The target is the beta subunit of a bacterial C-deglycosylation enzyme.

Target sequence: MLEEQLIQAAGFRNVGDDAGAPTGFQLRIRSPYYRGLWGSLIDKPTVTVDGEVFDGAGIRWTLPTGDYSFAELQASVDARWPMDAPAVLTVPRAGGLAPGIHDVTLELRLRMSYIPEELQPSIWTTTRKAVIVK

Starting minibinder: QSLEEVKEELEKLVDEMIEIVEKSGSLEEFKEVFDKLQDIVERYYAKLSKLTDGVNLTYIALISGRFPDIQILRDLKKAVKSVQ

Computed backbone of the complex, before any changes:
Amino acid sequence: MLEEQLIQAAGFRNVGDDAGAPTGFQLRIRSPYYRGLWGSLIDKPTVTVDGEVFDGAGIRWTLPTGDYSFAELQASVDARWPMDAPAVLTVPRAGGLAPGIHDVTLELRLRMSYIPEELQPSIWTTTRKAVIVK
Amino acid sequence: QSLEEVKEELEKLVDEMIEIVEKSGSLEEFKEVFDKLQDIVERYYAKLSKLTDGVNLTYIALISGRFPDIQILRDLKKAVKSVQ
Repeated sequence: MLEEQLIQAAGFRNVGDDAGAPTGFQLRIRSPYYRGLWGSLIDKPTVTVDGEVFDGAGIRWTLPTGDYSFAELQASVDARWPMDAPAVLTVPRAGGLAPGIHDVTLELRLRMSYIPEELQPSIWTTTRKAVIVK
Repeated sequence: QSLEEVKEELEKLVDEMIEIVEKSGSLEEFKEVFDKLQDIVERYYAKLSKLTDGVNLTYIALISGRFPDIQILRDLKKAVKSVQ
């Protein structure tokens, strides 16, 4: 099976306030779907960096339509992830990630209107190396 | 938009699909209406997820190049009416 790379090289970076060390990191991901996705279809993702697992419930989503907690995203009738724009995931982690090369895995879970509920969600898994630059 | 307004729009779309099948219309015309119904189910998935069975059966017929059996659409309409 051809593995589609959903994680973009650009935008993998630490984030935080000016008052101290980074409070987390970001990655940009592309939708694997053939059309835009309403936020209510997005199930909890998993991000893994160098074996450390980050629970999707704590991950924030930035889309062209706005910025959402995961709970807000799932409950929205207005949040939309188009085919032609990446989503930005903001992952809380005190201190962010160390500079250098990381192995990043995304497990993306999506619900589809044409798949029976008992078979949902559909799962895409992709892994890449990505670099934090200080 | 209220849940009742969403249900009314869904029922209208299912009625349009039924009419297209009954009049031996085109699959293209049917697919256009079905796409609108899918979009509503997807947008309001939290309340409409039970409709996925009927959507699945309709989708299966369409990827096989045929209309769904009319009873699939009648059952889908019944399912829309029962959404709370």

Every structure and effect on binding described here was computed rather than measured.

## Variant 1

E42→A + T52→S + K78→E in the binder came out behind the starting design in the prediction. A42 kept a backbone hydrogen bond to target S40 but lost the glutamate's salt bridge to target R35 and its contacts with target L41 and S113. S52 traded packing on target S113 for a hydrogen bond to the backbone of target I115. Position 78 made no steady contact either way. No single replacement could be blamed, and the start remained the working design.

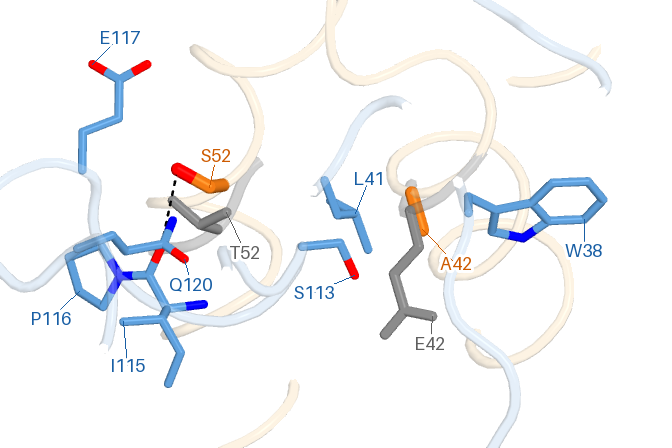
E42→A + T52→S near target L41, S113 and I115, with old side chains gray, new ones orange and target residues blue. The close-ups each come from a single predicted structure, whose polar contacts are dashed; the text counts only contacts that most of the models share.

## Variant 2

Q38→R + T52→M was predicted to impair binding and was dropped. At position 38, on the binder's second helix, a hydrogen bond to target S113 became packing, while the new positive charge sat close to target R35, a plausible source of repulsion. M52 rested against target S113 as threonine had. Binder Y45 and S49 lost their hydrogen bonds to target Q120 and E117, although Y45 gained one to target R111.

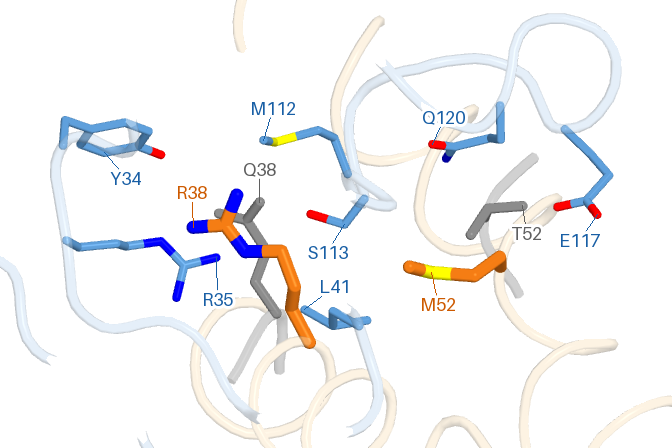
Q38→R + T52→M with target R35, S113, E117 and Q120.

## Variant 3

Q38→D + E42→G + K78→E came out ahead in the prediction and became the working design. D38 hydrogen-bonded to target S113 through its backbone as well as its side chain. G42 gave up the glutamate's side-chain contacts, including the salt bridge to target R35, but kept the backbone bond to target S40. Having no side chain there may have let the helix settle closer to the target's loops. E78, on the third helix, had no steady target partner.

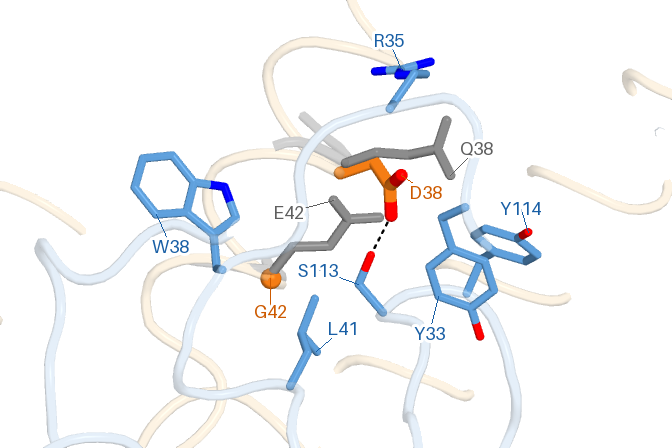
Q38→D + E42→G beside target R35, L41 and S113.

## Variant 4

With G42→E + T52→F, predicted binding fell far behind the working design. The restored glutamate recovered its salt bridge to target R35, and F52 packed against target M112, S113 and Q120. However, binder D38 lost its backbone bond to target S113, V41 its packing on that serine, and Y45 its bond to target Q120. The added bulk appeared to buy contacts at the expense of the neighbours' fit.

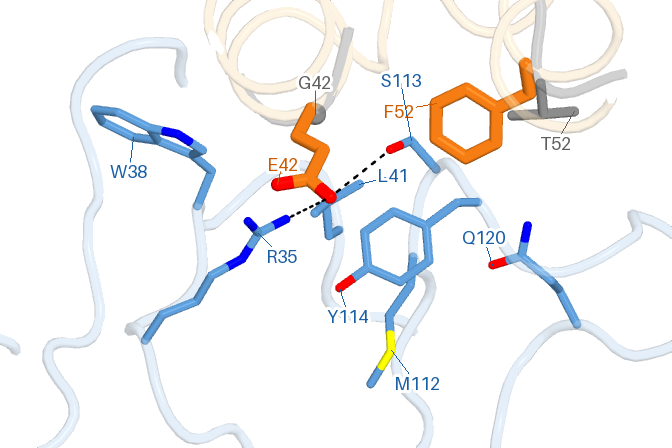
G42→E + T52→F among target R35, M112, S113 and Q120.

## Variant 5

Y45→F + V55→T was predicted to be very harmful, and the binder could not be placed reliably. In the working design, Y45 lay against target S40, L41, R111 and S113 and hydrogen-bonded to target Q120, while V55 packed against target Y114. The variant removed a bonding hydroxyl at one site and put a hydroxyl into a nonpolar contact at the other. Either could have mattered.

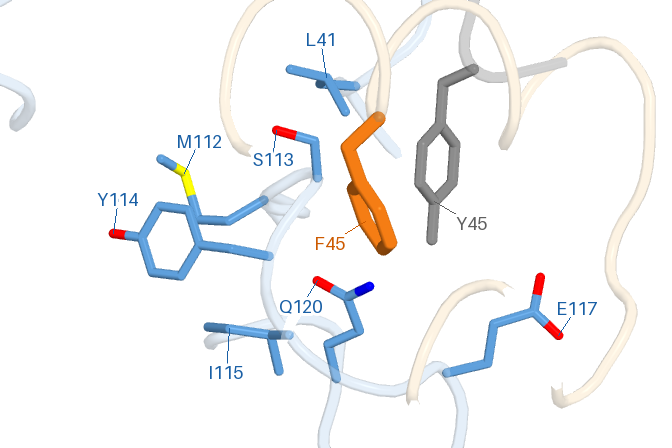
Y45→F, laid onto the earlier design's pose, near target L41, S113 and Q120.

## Variant 6

D38→Q + T52→S + N56→S was predicted to improve binding and was carried forward. Q38 kept the backbone and side-chain bonds to target S113, so these did not require aspartate. S52 only grazed the target's S113–E117 loop. S56 gave up the asparagine's hydrogen bond to the backbone of target Y114 and packed along target Y114, I115 and P116. Binder D35 also regained a salt bridge to target R35. Smaller side chains may have accommodated the loop more easily.

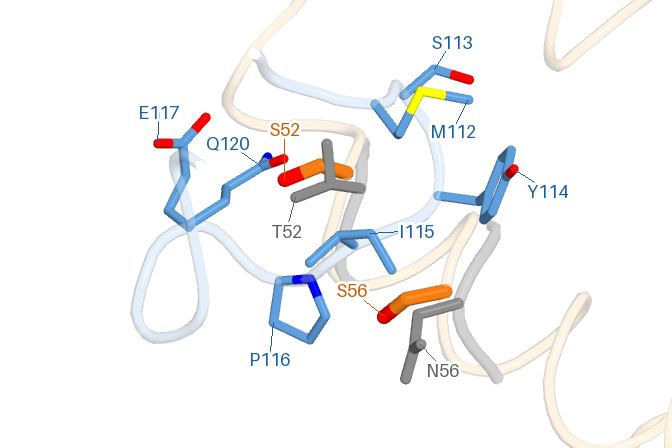
T52→S + N56→S along target S113, Y114, I115 and P116.

## Variant 7

D35→M + Y45→F + S52→T left predicted binding about the same, and the working design was kept. M35 lost the salt bridge to target R35. F45 lost the hydrogen bonds to target E117 and Q120 but still sat against target S40, L41 and R111, and T52 touched the target only lightly. This suggested that the ring at 45 mattered more than its hydroxyl, and cast suspicion on V55→T in variant 5, although the background differed.

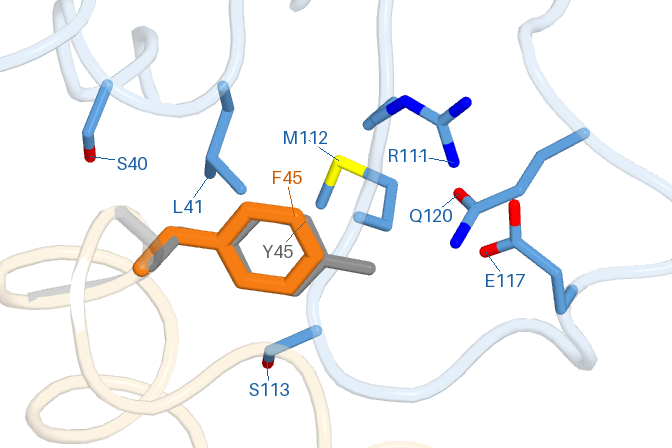
Y45→F with target S40, L41, R111 and Q120.

## Variant 8

Y44→F + S52→N + S56→E came out far behind in the prediction, with no dependable placement of the binder. Y44 had packed against target V77, and both serines had faced the target loop around I115 and P116. Larger polar side chains might have crowded that loop, and E56 might have been repelled by target E117, but no reliable contacts were available to check this.

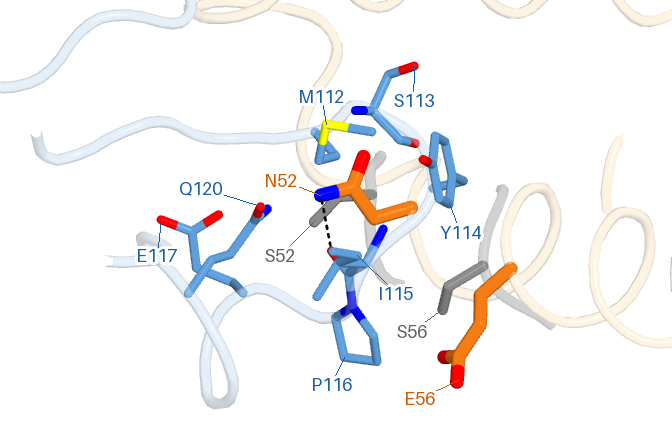
S52→N + S56→E near target Y114, I115, P116 and E117.

## Variant 9

R43→L + S49→W + Y59→I was predicted to impair binding severely, leaving the arrangement of the complex uncertain. Binder R43 had packed against target W38 and V77, hydrogen-bonded to the latter's backbone and formed a salt bridge with target D78. Leucine could supply neither polar interaction. The variant also added bulk near target E117 and removed the ring that had met target Y114, so the cause was not isolated.

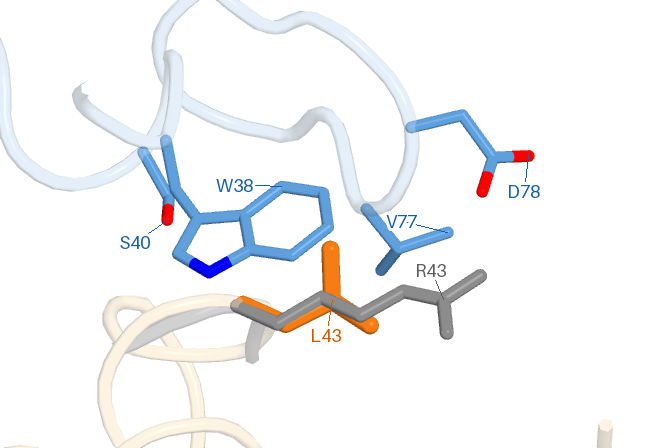
R43→L, laid onto the earlier design's pose, with target W38, V77 and D78.

## Variant 10

For R43→I + S52→N + Y59→M, the prediction was of great harm, and no trustworthy complex emerged. Isoleucine lacks the charge and reach that had let arginine pair with target D78, a plausible cause. However, S52→N had also appeared in variant 8, and the aromatic partner of target Y114 was again removed.

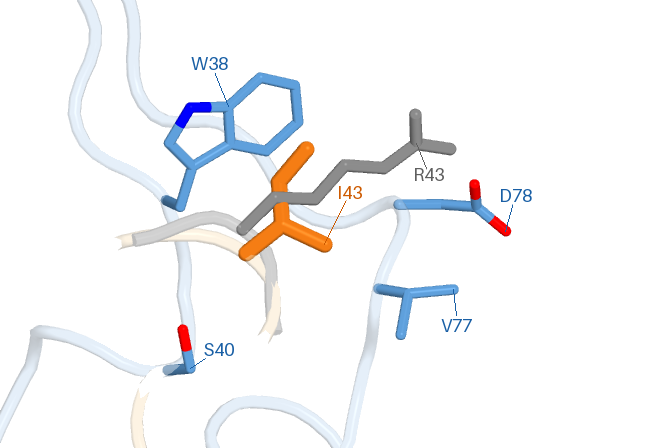
R43→I beside target W38, S40, V77 and D78.

## Variant 11

D35→E + Q38→A was predicted to be harmless but brought no clear gain, so it was not adopted. E35 did not maintain the salt bridge to target R35. A38 lost the side-chain hydrogen bond to target S113 while keeping the backbone one. Both polar side-chain contacts therefore looked dispensable, in agreement with variant 7 for position 35.

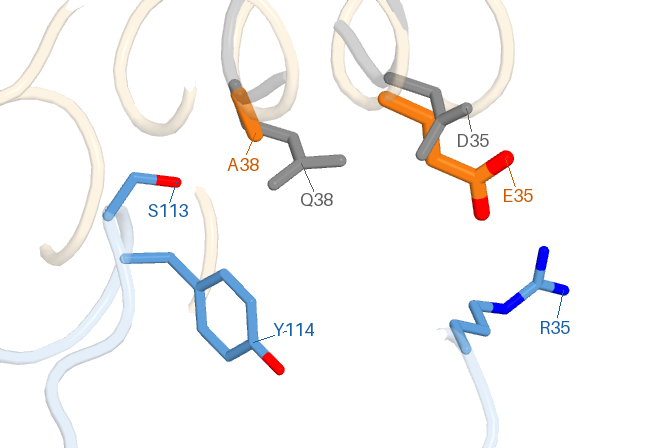
D35→E + Q38→A near target R35, S113 and Y114.

## Variant 12

Y45→R + V55→R put the design far behind in the prediction. R45 hydrogen-bonded to the backbone of target S40 but brought a positive charge up against target R111. R55 exchanged packing on target Y114 for a bond to the backbone of target S113, and binder V41 lost its packing on that serine. Charge repulsion and lost nonpolar contact probably outweighed the new hydrogen bonds.

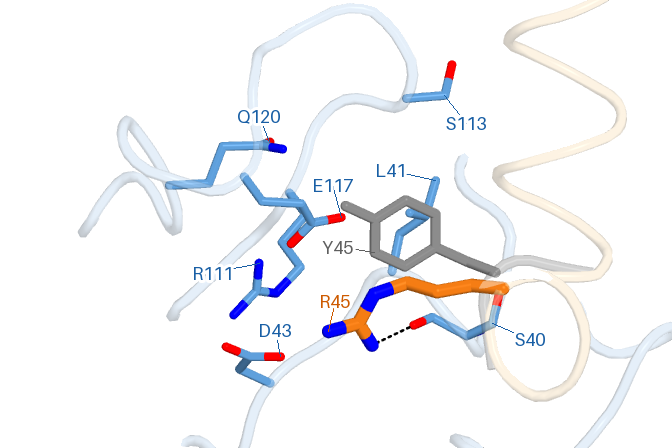
Y45→R among target S40, L41, R111 and S113.

## Variant 13

D39→E + Y59→M was predicted to be harmful. E39 kept the hydrogen bond to target W38 and reached target R80 for a salt bridge, but no longer packed against the tryptophan. M59 still met target Y114, with a flexible chain in place of a flat ring. Poorer packing on either target aromatic may have cost more than the salt bridge returned.

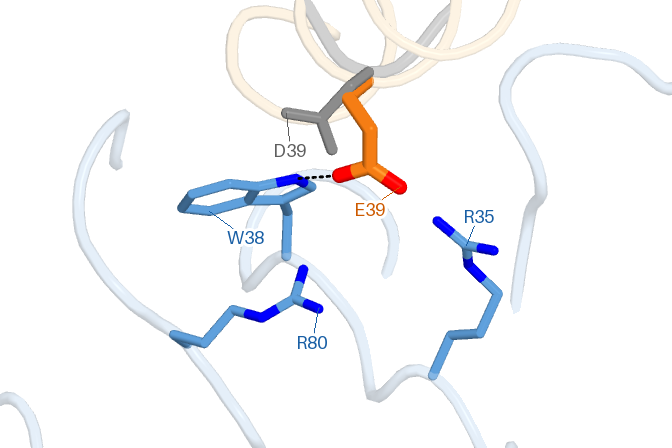
D39→E with target R35, W38 and R80.

## Variant 14

Q38→I + V80→I was predicted to be helpful and became the working design. I38 retained the backbone bond to target S113 and swapped the glutamine's side-chain bond for packing against target Y114. Binder A46 gained contact with target A75, and D53 bonded to the backbone of target E117, while Y45 lost its bond to that glutamate and S56 its packing on target Y114. Since I80 made no steady target contact, hydrophobic packing at 38 was the likelier contributor, though it was not tested alone.

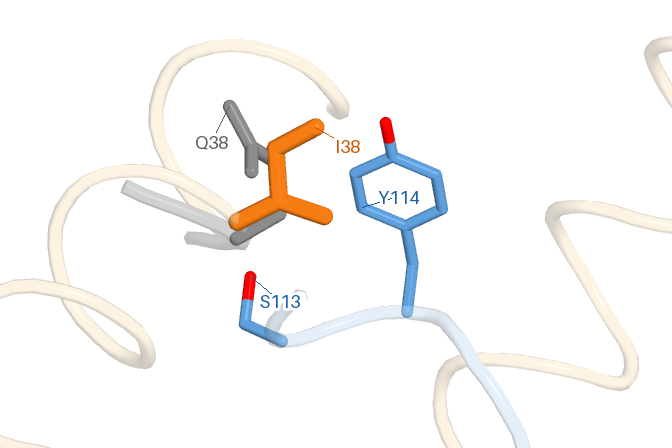
Q38→I next to target S113 and Y114.

## Variant 15

I38→L + R43→K + S52→H came out far behind in the prediction and gave no reliable binding geometry. Lysine kept the charge but lacked arginine's broad guanidinium group, which may be needed to engage target D78 and the V77 backbone together. Leucine also altered the shape facing target Y114, and histidine added bulk beside the same loop, so any of the replacements could have contributed.

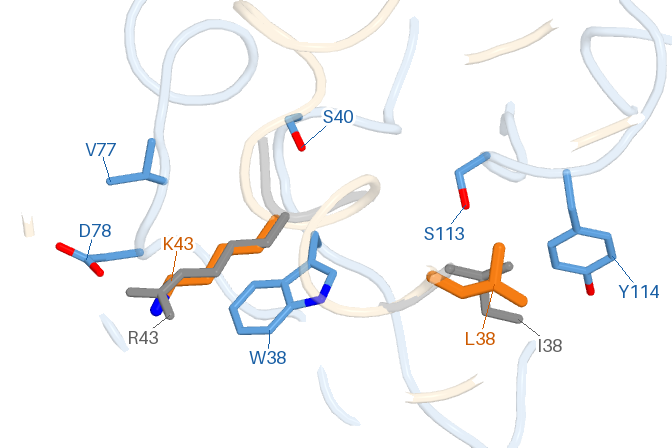
I38→L + R43→K with target W38, V77, D78 and Y114.

## Variant 16

G42→D + Y45→I + Y59→W was predicted to impair binding greatly. D42 formed a salt bridge with target R35 and hydrogen bonds to target S113, but binder I38 lost its backbone bond to that serine and its packing on target Y114. As in variant 4, an acidic side chain at 42 seemed to displace position 38. In addition, I45 no longer reached target R111 or Q120, and W59 kept contact with target Y114 but not I115.

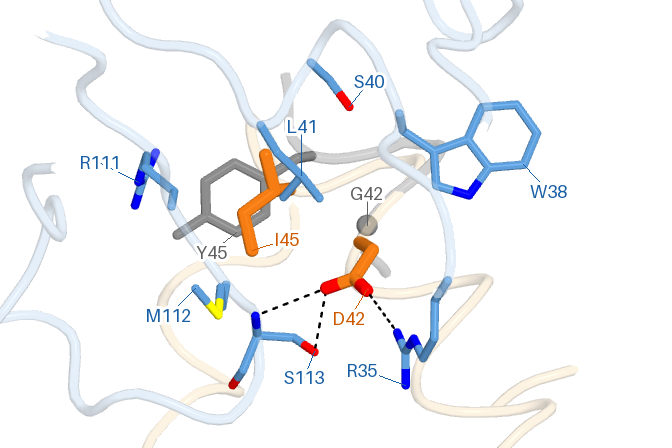
G42→D + Y45→I near target R35, L41, R111 and S113.

## Variant 17

After I38→F + R43→A + D53→E, predicted binding was far poorer. A43 still touched target W38 and kept its backbone bond to target S40, but the links to target V77 and D78 were gone. F38 packed against target Y114 without the backbone bond to target S113, and E53 lost the bond to target E117. Weakening several parts of the interface at once probably explained the size of the drop.

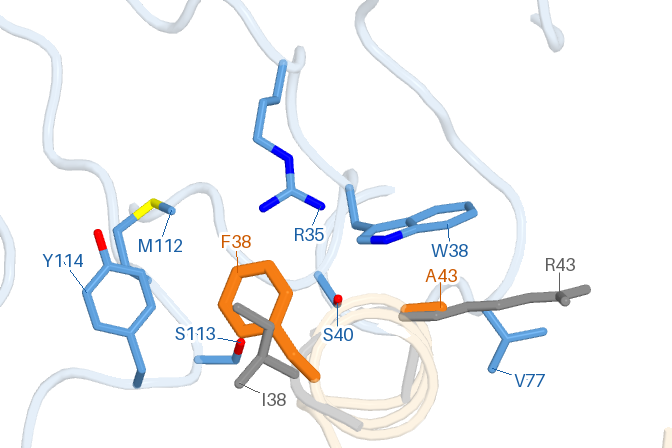
I38→F + R43→A among target W38, V77, S113 and Y114.

## Variant 18

R43→W + Y45→F + S52→A was predicted to be very harmful, and the binder's position was unresolved. Phenylalanine at 45 had been tolerated in variant 7, and S52 had only skimmed the target. That made W43 the leading suspect, since its bulky neutral ring could not reproduce the salt bridge to target D78.

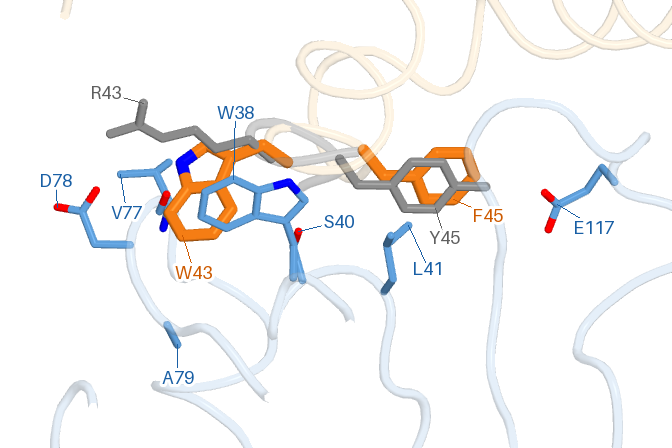
R43→W + Y45→F, laid onto the earlier design's pose, near target W38, L41, V77 and D78.

## Variant 19

R43→N + A46→I + V55→Y came out far behind in the prediction, without a credible bound arrangement. Asparagine was uncharged and probably too short to replace arginine at target V77 and D78. The larger residues at 46 and 55 may also have crowded target A75 and Y114, where alanine and valine had fitted.

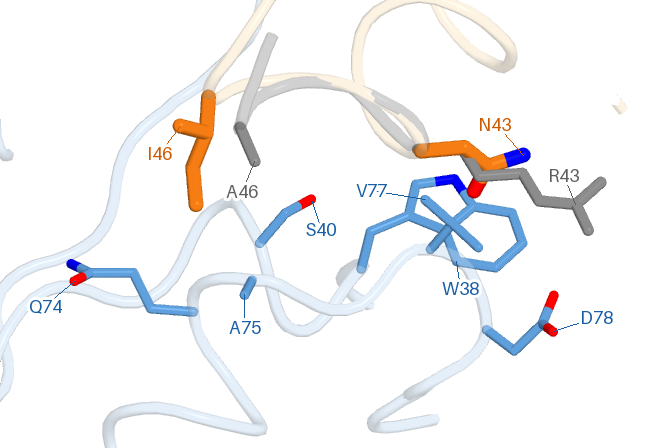
R43→N + A46→I beside target A75, V77 and D78.

## The final design

Variant 14 was the best overall and came out far ahead of the start in the prediction, with a confidently modelled interface. Its net replacements, accumulated through variants 3, 6 and 14, were Q38→I + E42→G + T52→S + N56→S + K78→E + V80→I.

Final sequence: QSLEEVKEELEKLVDEMIEIVEKSGSLEEFKEVFDKLIDIVGRYYAKLSKLSDGVSLTYIALISGRFPDIQILRDLKEAIKSVQ

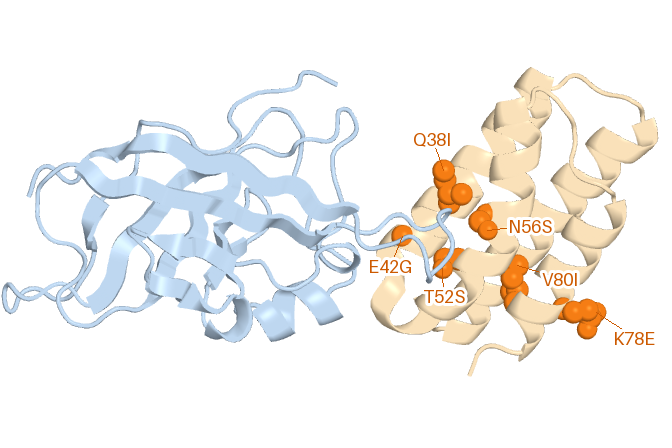
The final complex, with the target pale blue, the binder pale orange and side chains that differ from the start as orange spheres.

## What the predictions favored

The binder's second helix carried the interface. Because replacements always came in groups, the preferences at individual positions are inferences.

The predictions favored arginine at 43, spanning target W38, V77 and D78. Every variant that replaced it, even with lysine, fell far behind. They also favored an aromatic ring at 45 against target S40, L41 and R111, and aspartate at 39 against target W38. Target Y114 was best served by nonpolar packing from binder I38, V55 and Y59.

Between these contacts, small residues did best: glycine at 42, serine or threonine at 52, and serine at 56. They appeared to leave room for a close fit, including the backbone hydrogen bond from binder position 38 to target S113. Binder position 35 tolerated change, and 78 and 80 made no steady target contact.

The predictions argued against bulk at 42 or 52, positive charge beside target R35 or R111, and polar side chains at 55. They gave no reason to pursue salt bridges to target R35 or R80 at the expense of packing or backbone hydrogen bonds.